Mutating a nanobody against 4a-hydroxytetrahydrobiopterin dehydratase

The target is 4a-hydroxytetrahydrobiopterin dehydratase from Alphaproteobacteria, possibly one domain of it. The site is a largely helical surface mixing hydrophobic and charged side chains. All structures and binding changes here are computed predictions, not measurements.

Target: MDPICEACLETADPADQKDIDAFTASSKEWMLVVEDNTPKLTKVYKFANFEEAQDYTNKVSRLAEDVGHHPVIVLQWGSVQVTWWSHKIKNIHPLDLILAERCDLAYAETKQIQV

Starting nanobody: QVQLVESGGGPVEAGGSLRLSCAASGRAHGIFYMAWFRQAPGKEREFLSVLRMIGGSTSIADSVKGRFTMSRDPAKITVYLQMNGLKPEDTAVYYCAASSNSRLSDYSSPEAYADWGQGTQVTVSS

Predicted starting complex, target first:
């Protein structure tokens, strides 16, 4: 585990609301929700079958391992729901925004190039 | 471990243009800032520009404002430096740098960046 993972520190500052608002405005399928008094970013991705959804889940898992910060992933036949937040601060961290954007890019990669 | 590789340098005539690229690989998904510096022989590294990965906003040094612009490829962890109106005094090794600090306030200081590329040479002939 990377000891400098900022999202893993109790003293980490949450993401600026301006950055969250800009992200959800430009990425409209990402939703800011509150669960257990904790703001979280969540999105549901759709797929043709379970295998494609599983392949995507593996890409998200590798992304999370690379940074040492992990989402909740719900894998179902034809869909994957990804939810990002920092447990330690019970809020959205700037890293959650970076990783949510990476999840969209991984989805485009999984669905093949659409130029 | 983050690896940064610059490309696009080379010789160019005064008044010409070059576009530098810097590709990040390895454990690069946690990068919050990417920056360009340059170093002429016998001089200290000079800050040129920085890009904030959240939102893609940039800040550029006054000495090159209007001639240099920084951008990114949102599909990759890659940043570019577009250099126009090049002058002999722009001759230097150009470096890409990266920081995983989400609250980078001293972005013009080389000490703010933990990861550096090997550099690409730009030579502007008169």
């Amino acid at each position: 585990m990377d000891p400098i993972c900022e999202a893993c520190l109790e003293t980490a500052d949450p993401a600026d609301q301006k950055d969250i608002d800009a992200f959800t405005a430009s990425s409209k399928e990402w939703m800011l929700v509150v669960e257990d008094n904790t703001p979280k970013l969540t999105k549901v991705y759709k797929f043709a079958n379970f295998e494609e959804a599983q392949d995507y889940t593996n890409k998200v898992s590798r992304l999370a391992e690379d940074v040492g910060h992990h989402p909740v992933i719900v894998l179902q036949w034809g869909s994957v729901q990804v939810t990002w937040w920092s447990h330690k601060i019970k809020n959205i961290h700037p890293l959650d925004l970076i990783l949510a954007e990476r999840c969209d890019l991984a989805y485009a990669e999984t669905k093949q190039i659409q130029v | 471990q983050v690896q940064l590789v610059e490309s696009g340098g080379g010789p160019v005539e005064a008044g010409g243009s070059l576009r530098l690229s810097c590709a990040a690989s390895g454990r690069a998904h946690g990068i919050f800032y990417m920056a360009w510096f340059r170093q002429a022989p016998g001089k200290e590294r000079e800050f040129l520009s920085v890009l904030r990965m959240i939102g893609g906003s940039t800040s550029i040094a006054d000495s090159v404002k209007g001639r240099f612009t920084m951008s990114r490829d949102p599909a990759k962890i890659t940043v570019y430096l577009q250099m126009n109106g090049l002058k002999p005094e722009d001759t230097a090794v150009y470096y890409c740098a990266a920081s995983s600090n989400s609250r980078l306030s001293d972005y013009s200081s080389p000490e703010a960046y933990a990861d550096w590329g090997q550099g690409t040479q730009v030579t502007v002939s008169s």

Numbering is sequential along each chain. In CDR1, Arg27 and His29 meet target Asp66, while Phe32 covers target Pro94, Leu95 and Ile98. Ile54 in CDR2 shares that hydrophobic patch. Binder Arg52, Arg72 and Arg103 form salt bridges with target Asp19, Glu101 and Asp13 respectively, and Ser102 in CDR3 hydrogen-bonds to target Glu6.

When R27K/F32N/R103N is introduced into the starting design, predicted binding declines sharply. No reliable pose emerges, but the asparagines plausibly give up both hydrophobic cover and the salt bridge to target Asp13.

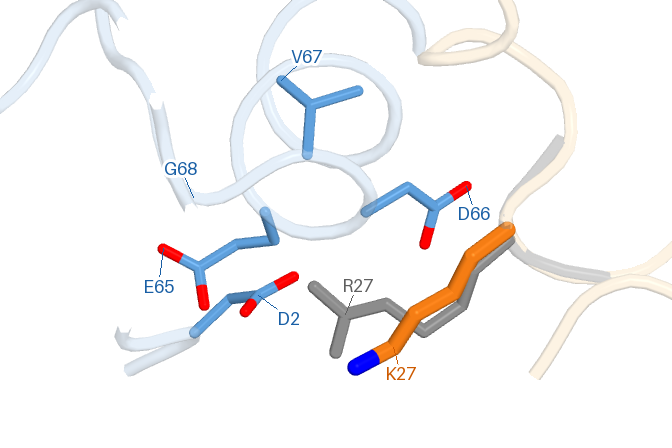
R27K overlaid on the earlier pose near target Asp66, with the old side chain gray, the new orange and target residues blue. In every panel, a dashed line is a polar contact in that particular model; the description keeps to bonds found in a majority of the models.

The R27G/S102T/R103Q candidate is predicted to bind far less well than the start. Gly27 loses target Asp66, Thr102 keeps target Glu6 but leaves Pro94, and Gln103 reduces a salt bridge to a hydrogen bond. These losses probably add up.

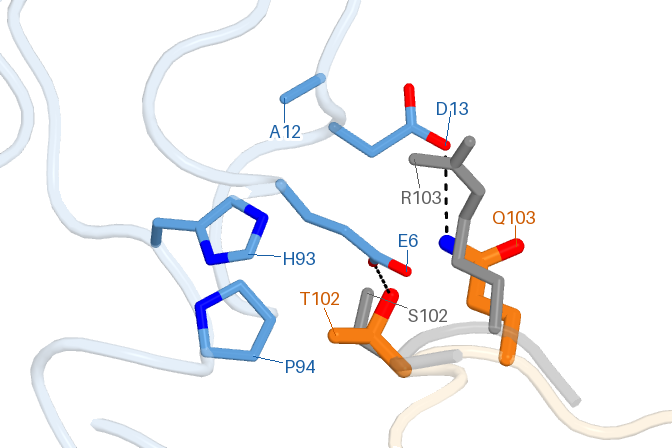
S102T and R103Q near target Glu6, Asp13 and Pro94.

For S100H/S102T/R103L, predicted binding stands far below the start. The pose is uncertain, though leucine at this CDR3 position cannot pair with target Asp13 as arginine does.

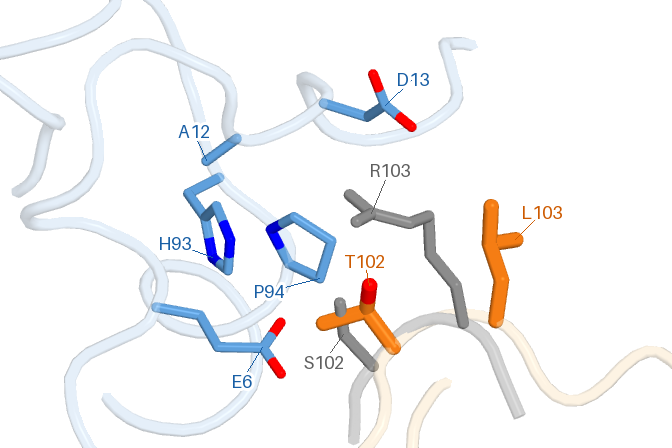
S102T and R103L near target Glu6 and Asp13.

Here's my read on H29D/R52N/N101W: probably a large loss in predicted affinity. Without a dependable structure, I suspect that Asp29 repels target Asp66 while Asn52 forfeits the salt bridge to target Asp19.

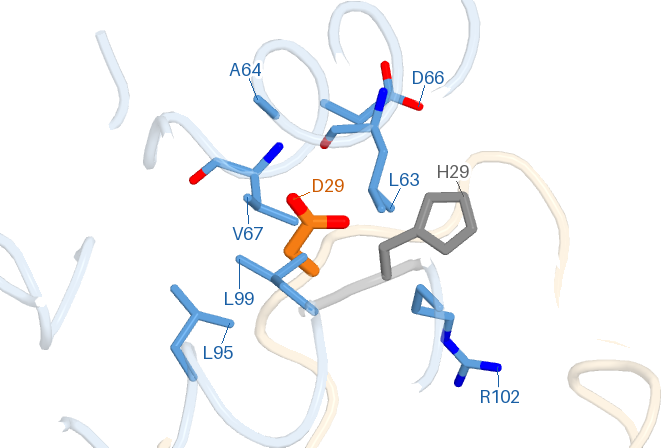
H29D overlaid on the earlier pose near target Leu63 and Asp66.

The affinity of G30W/F32L/S102E is estimated to be much lower than the start's. Its contacts are unresolved, but Glu102 would put an acid where serine bonds to the acidic target Glu6.

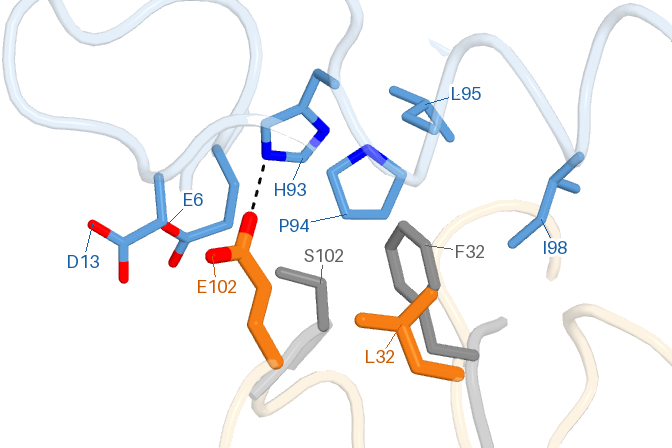
S102E and F32L near target Glu6, Pro94 and Ile98.

With S100R/S102R/R103S, modelled binding declines. Binder Arg102 hydrogen-bonds to the backbone of target Asp13 and Pro14, while Arg100 and Ser103 find no lasting partner. The new bonds apparently cannot repay losing those to target Glu6 and the Asp13 salt bridge.

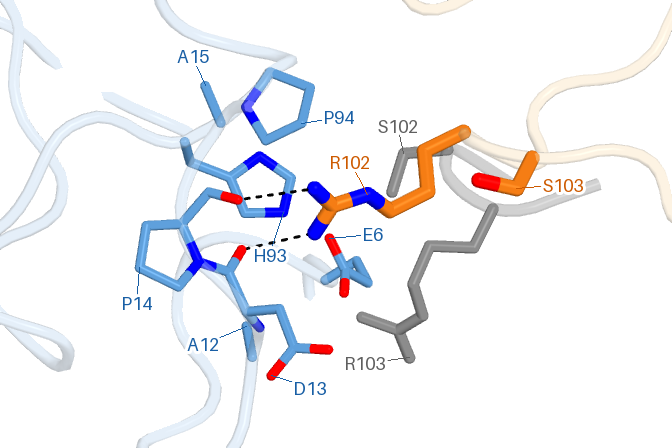
S102R and R103S near target Asp13 and Pro14.

The R27K/H29I/M53W candidate outperforms the start in predicted binding. Lys27 lets go of target Asp66, Ile29 rests against target Leu63 and Val67, and Trp53 settles on target Ile98, which methionine only grazed. Better hydrophobic packing is the likely reason, though no single mutation can be credited. All three carry forward.

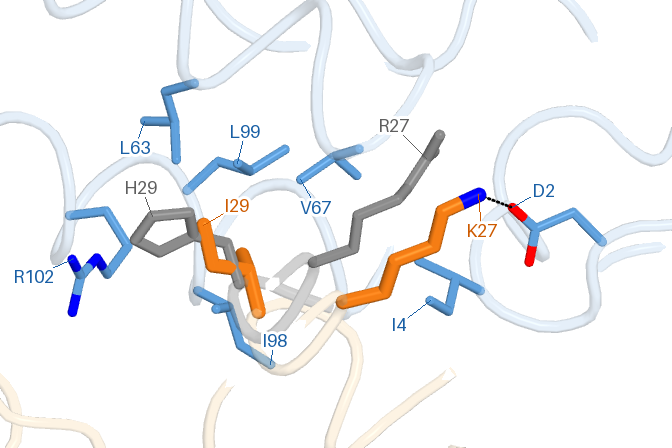
H29I and R27K near target Leu63 and Val67.

For I29M/G30M/N101V, computed binding falls far below the best design so far. Met29 additionally reaches target Arg102, Met30 lies against target Val67 and Leu95, and Trp53 gains a hydrogen bond to target Glu101. These added contacts do not explain the loss.

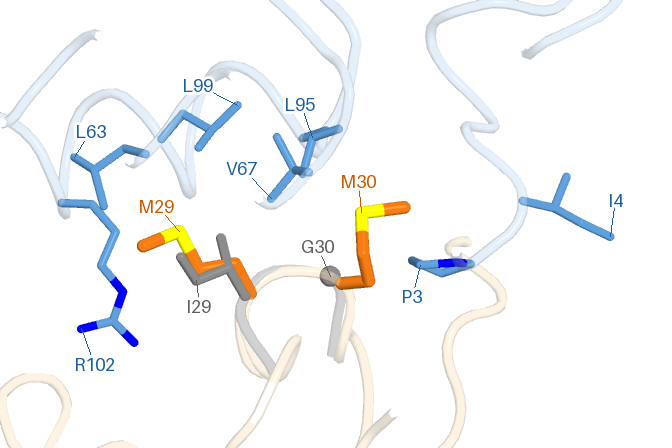
I29M and G30M near target Leu63, Val67 and Leu95.

My read on R52G/S100T/R103F is a large expected loss in affinity. The complex is poorly defined, perhaps because the salt bridges to target Asp19 and Asp13 are removed together.

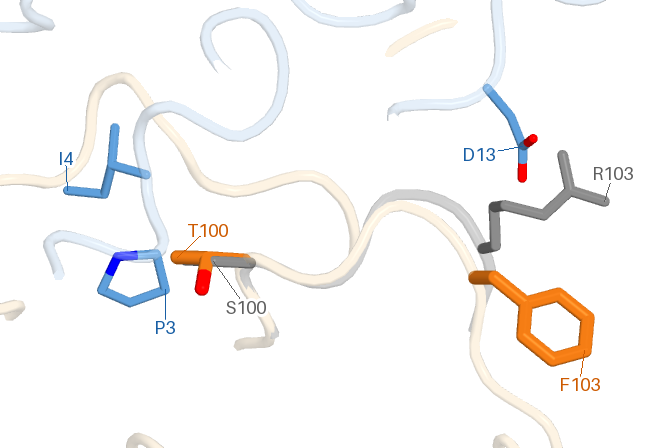
R103F and S100T overlaid on the earlier pose near target Pro3, Ile4 and Asp13.

The affinity of F32W/G56S/S102D is estimated to be higher than that of the best design so far. The pose shifts: the larger Trp32 keeps target Pro94 and Ile98 and trades Leu95 for Leu97 and Asp19. The backbones of binder Ile29 and Ile31 now hydrogen-bond to target Arg102, and Trp53 moves from target Ile98 to Glu101. Ser56 makes no stable contact, while binder Asp102 leaves target Glu6 and sits near Asp19, a like charge. The new fit seems to outweigh that repulsion, and the set is kept.

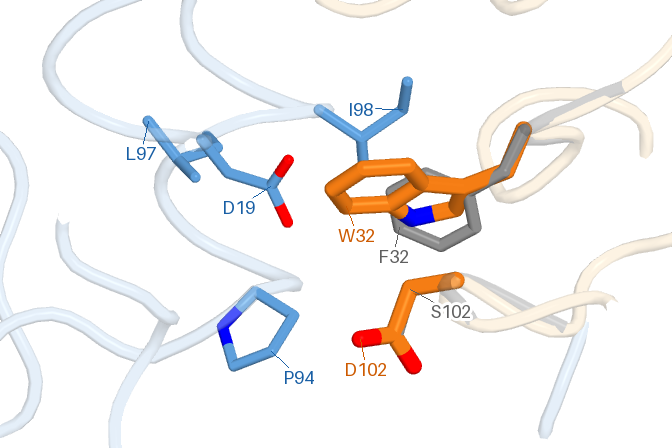
F32W and S102D near target Asp19, Pro94 and Leu97, with the old binder overlaid on the new pose.

When K27P/I31T/R52G goes into this design, predicted binding drops steeply. No trustworthy pose results, but Gly52 cannot pair with target Asp19, and proline may distort CDR1.

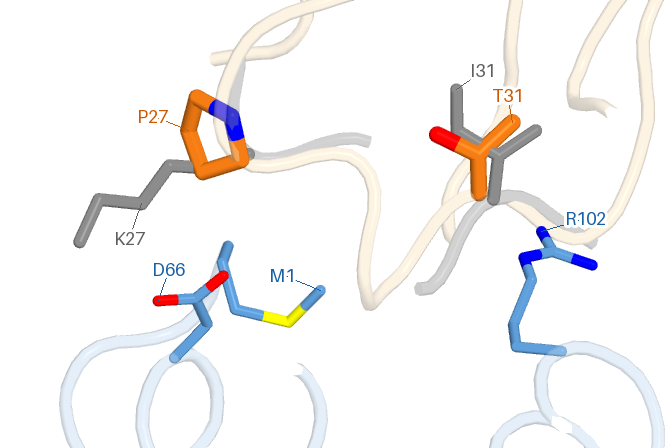
I31T and K27P overlaid on the earlier pose near target Asp66 and Arg102.

The A28R/G30L/D102K candidate greatly underperforms the best design so far in modelled binding. Lysine near target Asp19 looks attractive, but Arg28 and Leu30 add charge and bulk beside target Arg102. With the pose unresolved, that explanation is tentative.

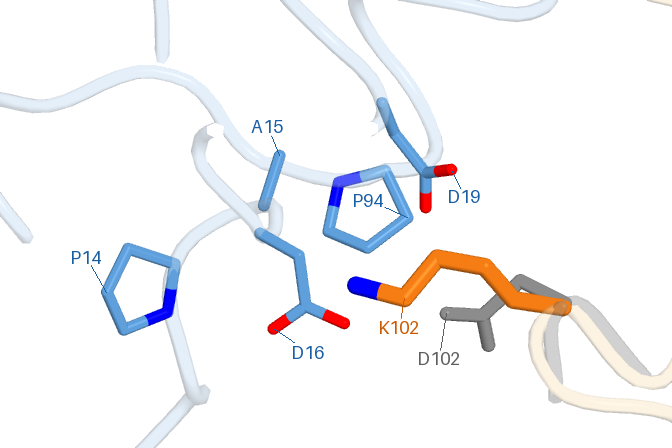
D102K overlaid on the earlier pose near target Asp16 and Asp19.

For G30Q/N101D/R103N, predicted binding stands above the best design so far. Gln30 gains packing against target Leu95, although Trp32 loses target Asp19. Neither Asp101 nor Asn103 holds the target. Arg103 was by now only brushing target Asp16, so replacing it probably costs little. All three are retained.

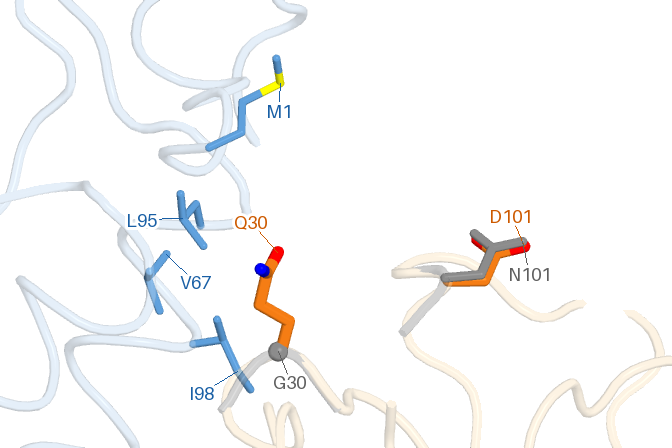
G30Q and N101D with target Val67, Leu95 and Ile98.

I read Q30G/W32F/D102S as a large loss in predicted affinity. Restoring these starting residues shifts the pose. Ser102 regains target Glu6, but CDR1 loses its backbone bonds to target Arg102 and Trp53 leaves target Leu105, suggesting that those contacts matter more.

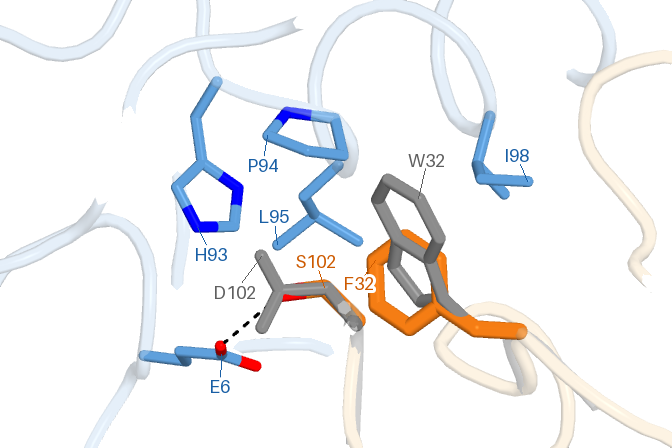
W32F and D102S near target Glu6, Pro94 and Ile98, with the old binder overlaid on the new pose.

The affinity of I31V/W53L/I54V is estimated to be far below that of the best design so far. Its placement is uncertain, but every side chain shrinks. Leu53 may fall short of target Glu101 and Leu105, and Val54 may underfill the space among target Phe23, Leu97 and Ile98.

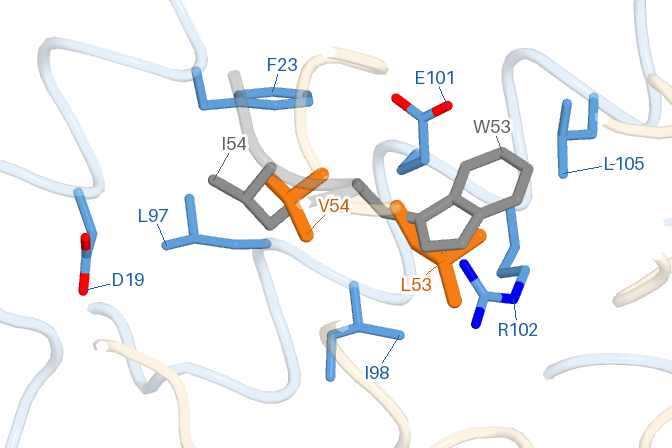
I54V and W53L near target Phe23, Leu97 and Leu105.

Introducing I29R/R52I/D102V sharply weakens expected binding. There is no clear pose, but Arg29 would bring charge to target Leu63 and Val67, near target Arg102, and Ile52 cannot form a salt bridge.

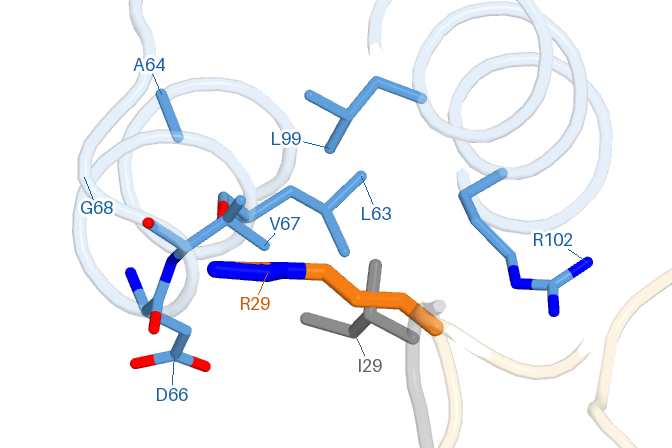
I29R overlaid on the earlier pose near target Leu63, Val67 and Arg102.

The R52K/G55R/S56P candidate trails the best design so far by a wide margin in predicted binding. Lysine keeps the charge but may miss arginine's geometry, and Arg55 may crowd target Ala22, Phe23 and Ser26. The structure is too uncertain to decide.

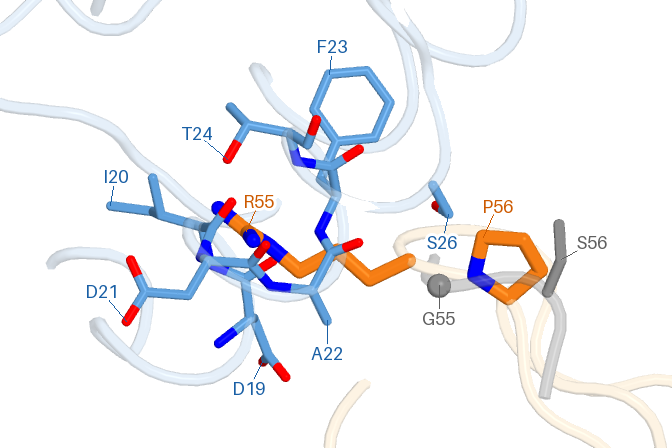
G55R and S56P overlaid on the earlier pose near target Ala22, Phe23 and Ser26.

For I31L/I54Y/G55L, computed binding lands far below the best design so far. No pose is convincing, though Tyr54 and Leu55 could be too bulky beside target Phe23.

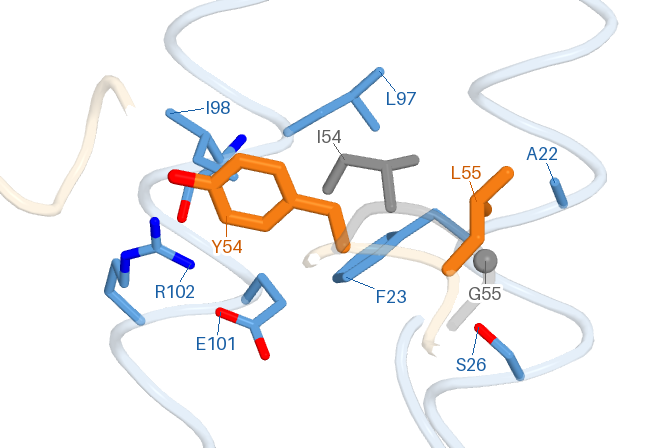
I54Y and G55L overlaid on the earlier pose near target Phe23 and Leu97.

The best design overall combines R27K/H29I/M53W, F32W/G56S/S102D and G30Q/N101D/R103N. It has a confidently modelled interface and is predicted to bind far better than the start.

Final nanobody: QVQLVESGGGPVEAGGSLRLSCAASGKAIQIWYMAWFRQAPGKEREFLSVLRWIGSSTSIADSVKGRFTMSRDPAKITVYLQMNGLKPEDTAVYYCAASSDDNLSDYSSPEAYADWGQGTQVTVSS

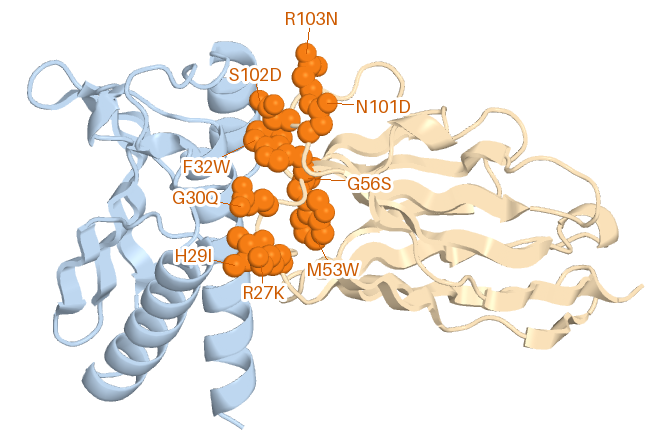
The final complex, with the target pale blue, the binder pale orange and mutated side chains as orange spheres.

The predictions favor a hydrophobic core built from CDR1 and CDR2: Ile29 on target Leu63 and Val67, Trp32 across target Pro94, Leu97 and Ile98, Trp53 against target Glu101 and Leu105, and the medium-sized Ile54 beside target Phe23. Around it, they favor Gln30 on target Leu95, a CDR1 backbone able to bond to target Arg102, and binder Arg52 and Arg72 paired with target Asp19 and Glu101. CDR3 makes little direct contact.

They disfavor sets that put charge at binder position 29, replace Arg52, shrink residue 32, resize Ile54 or add bulk at Gly55. Because the mutations come in groups, each of these preferences remains an inference.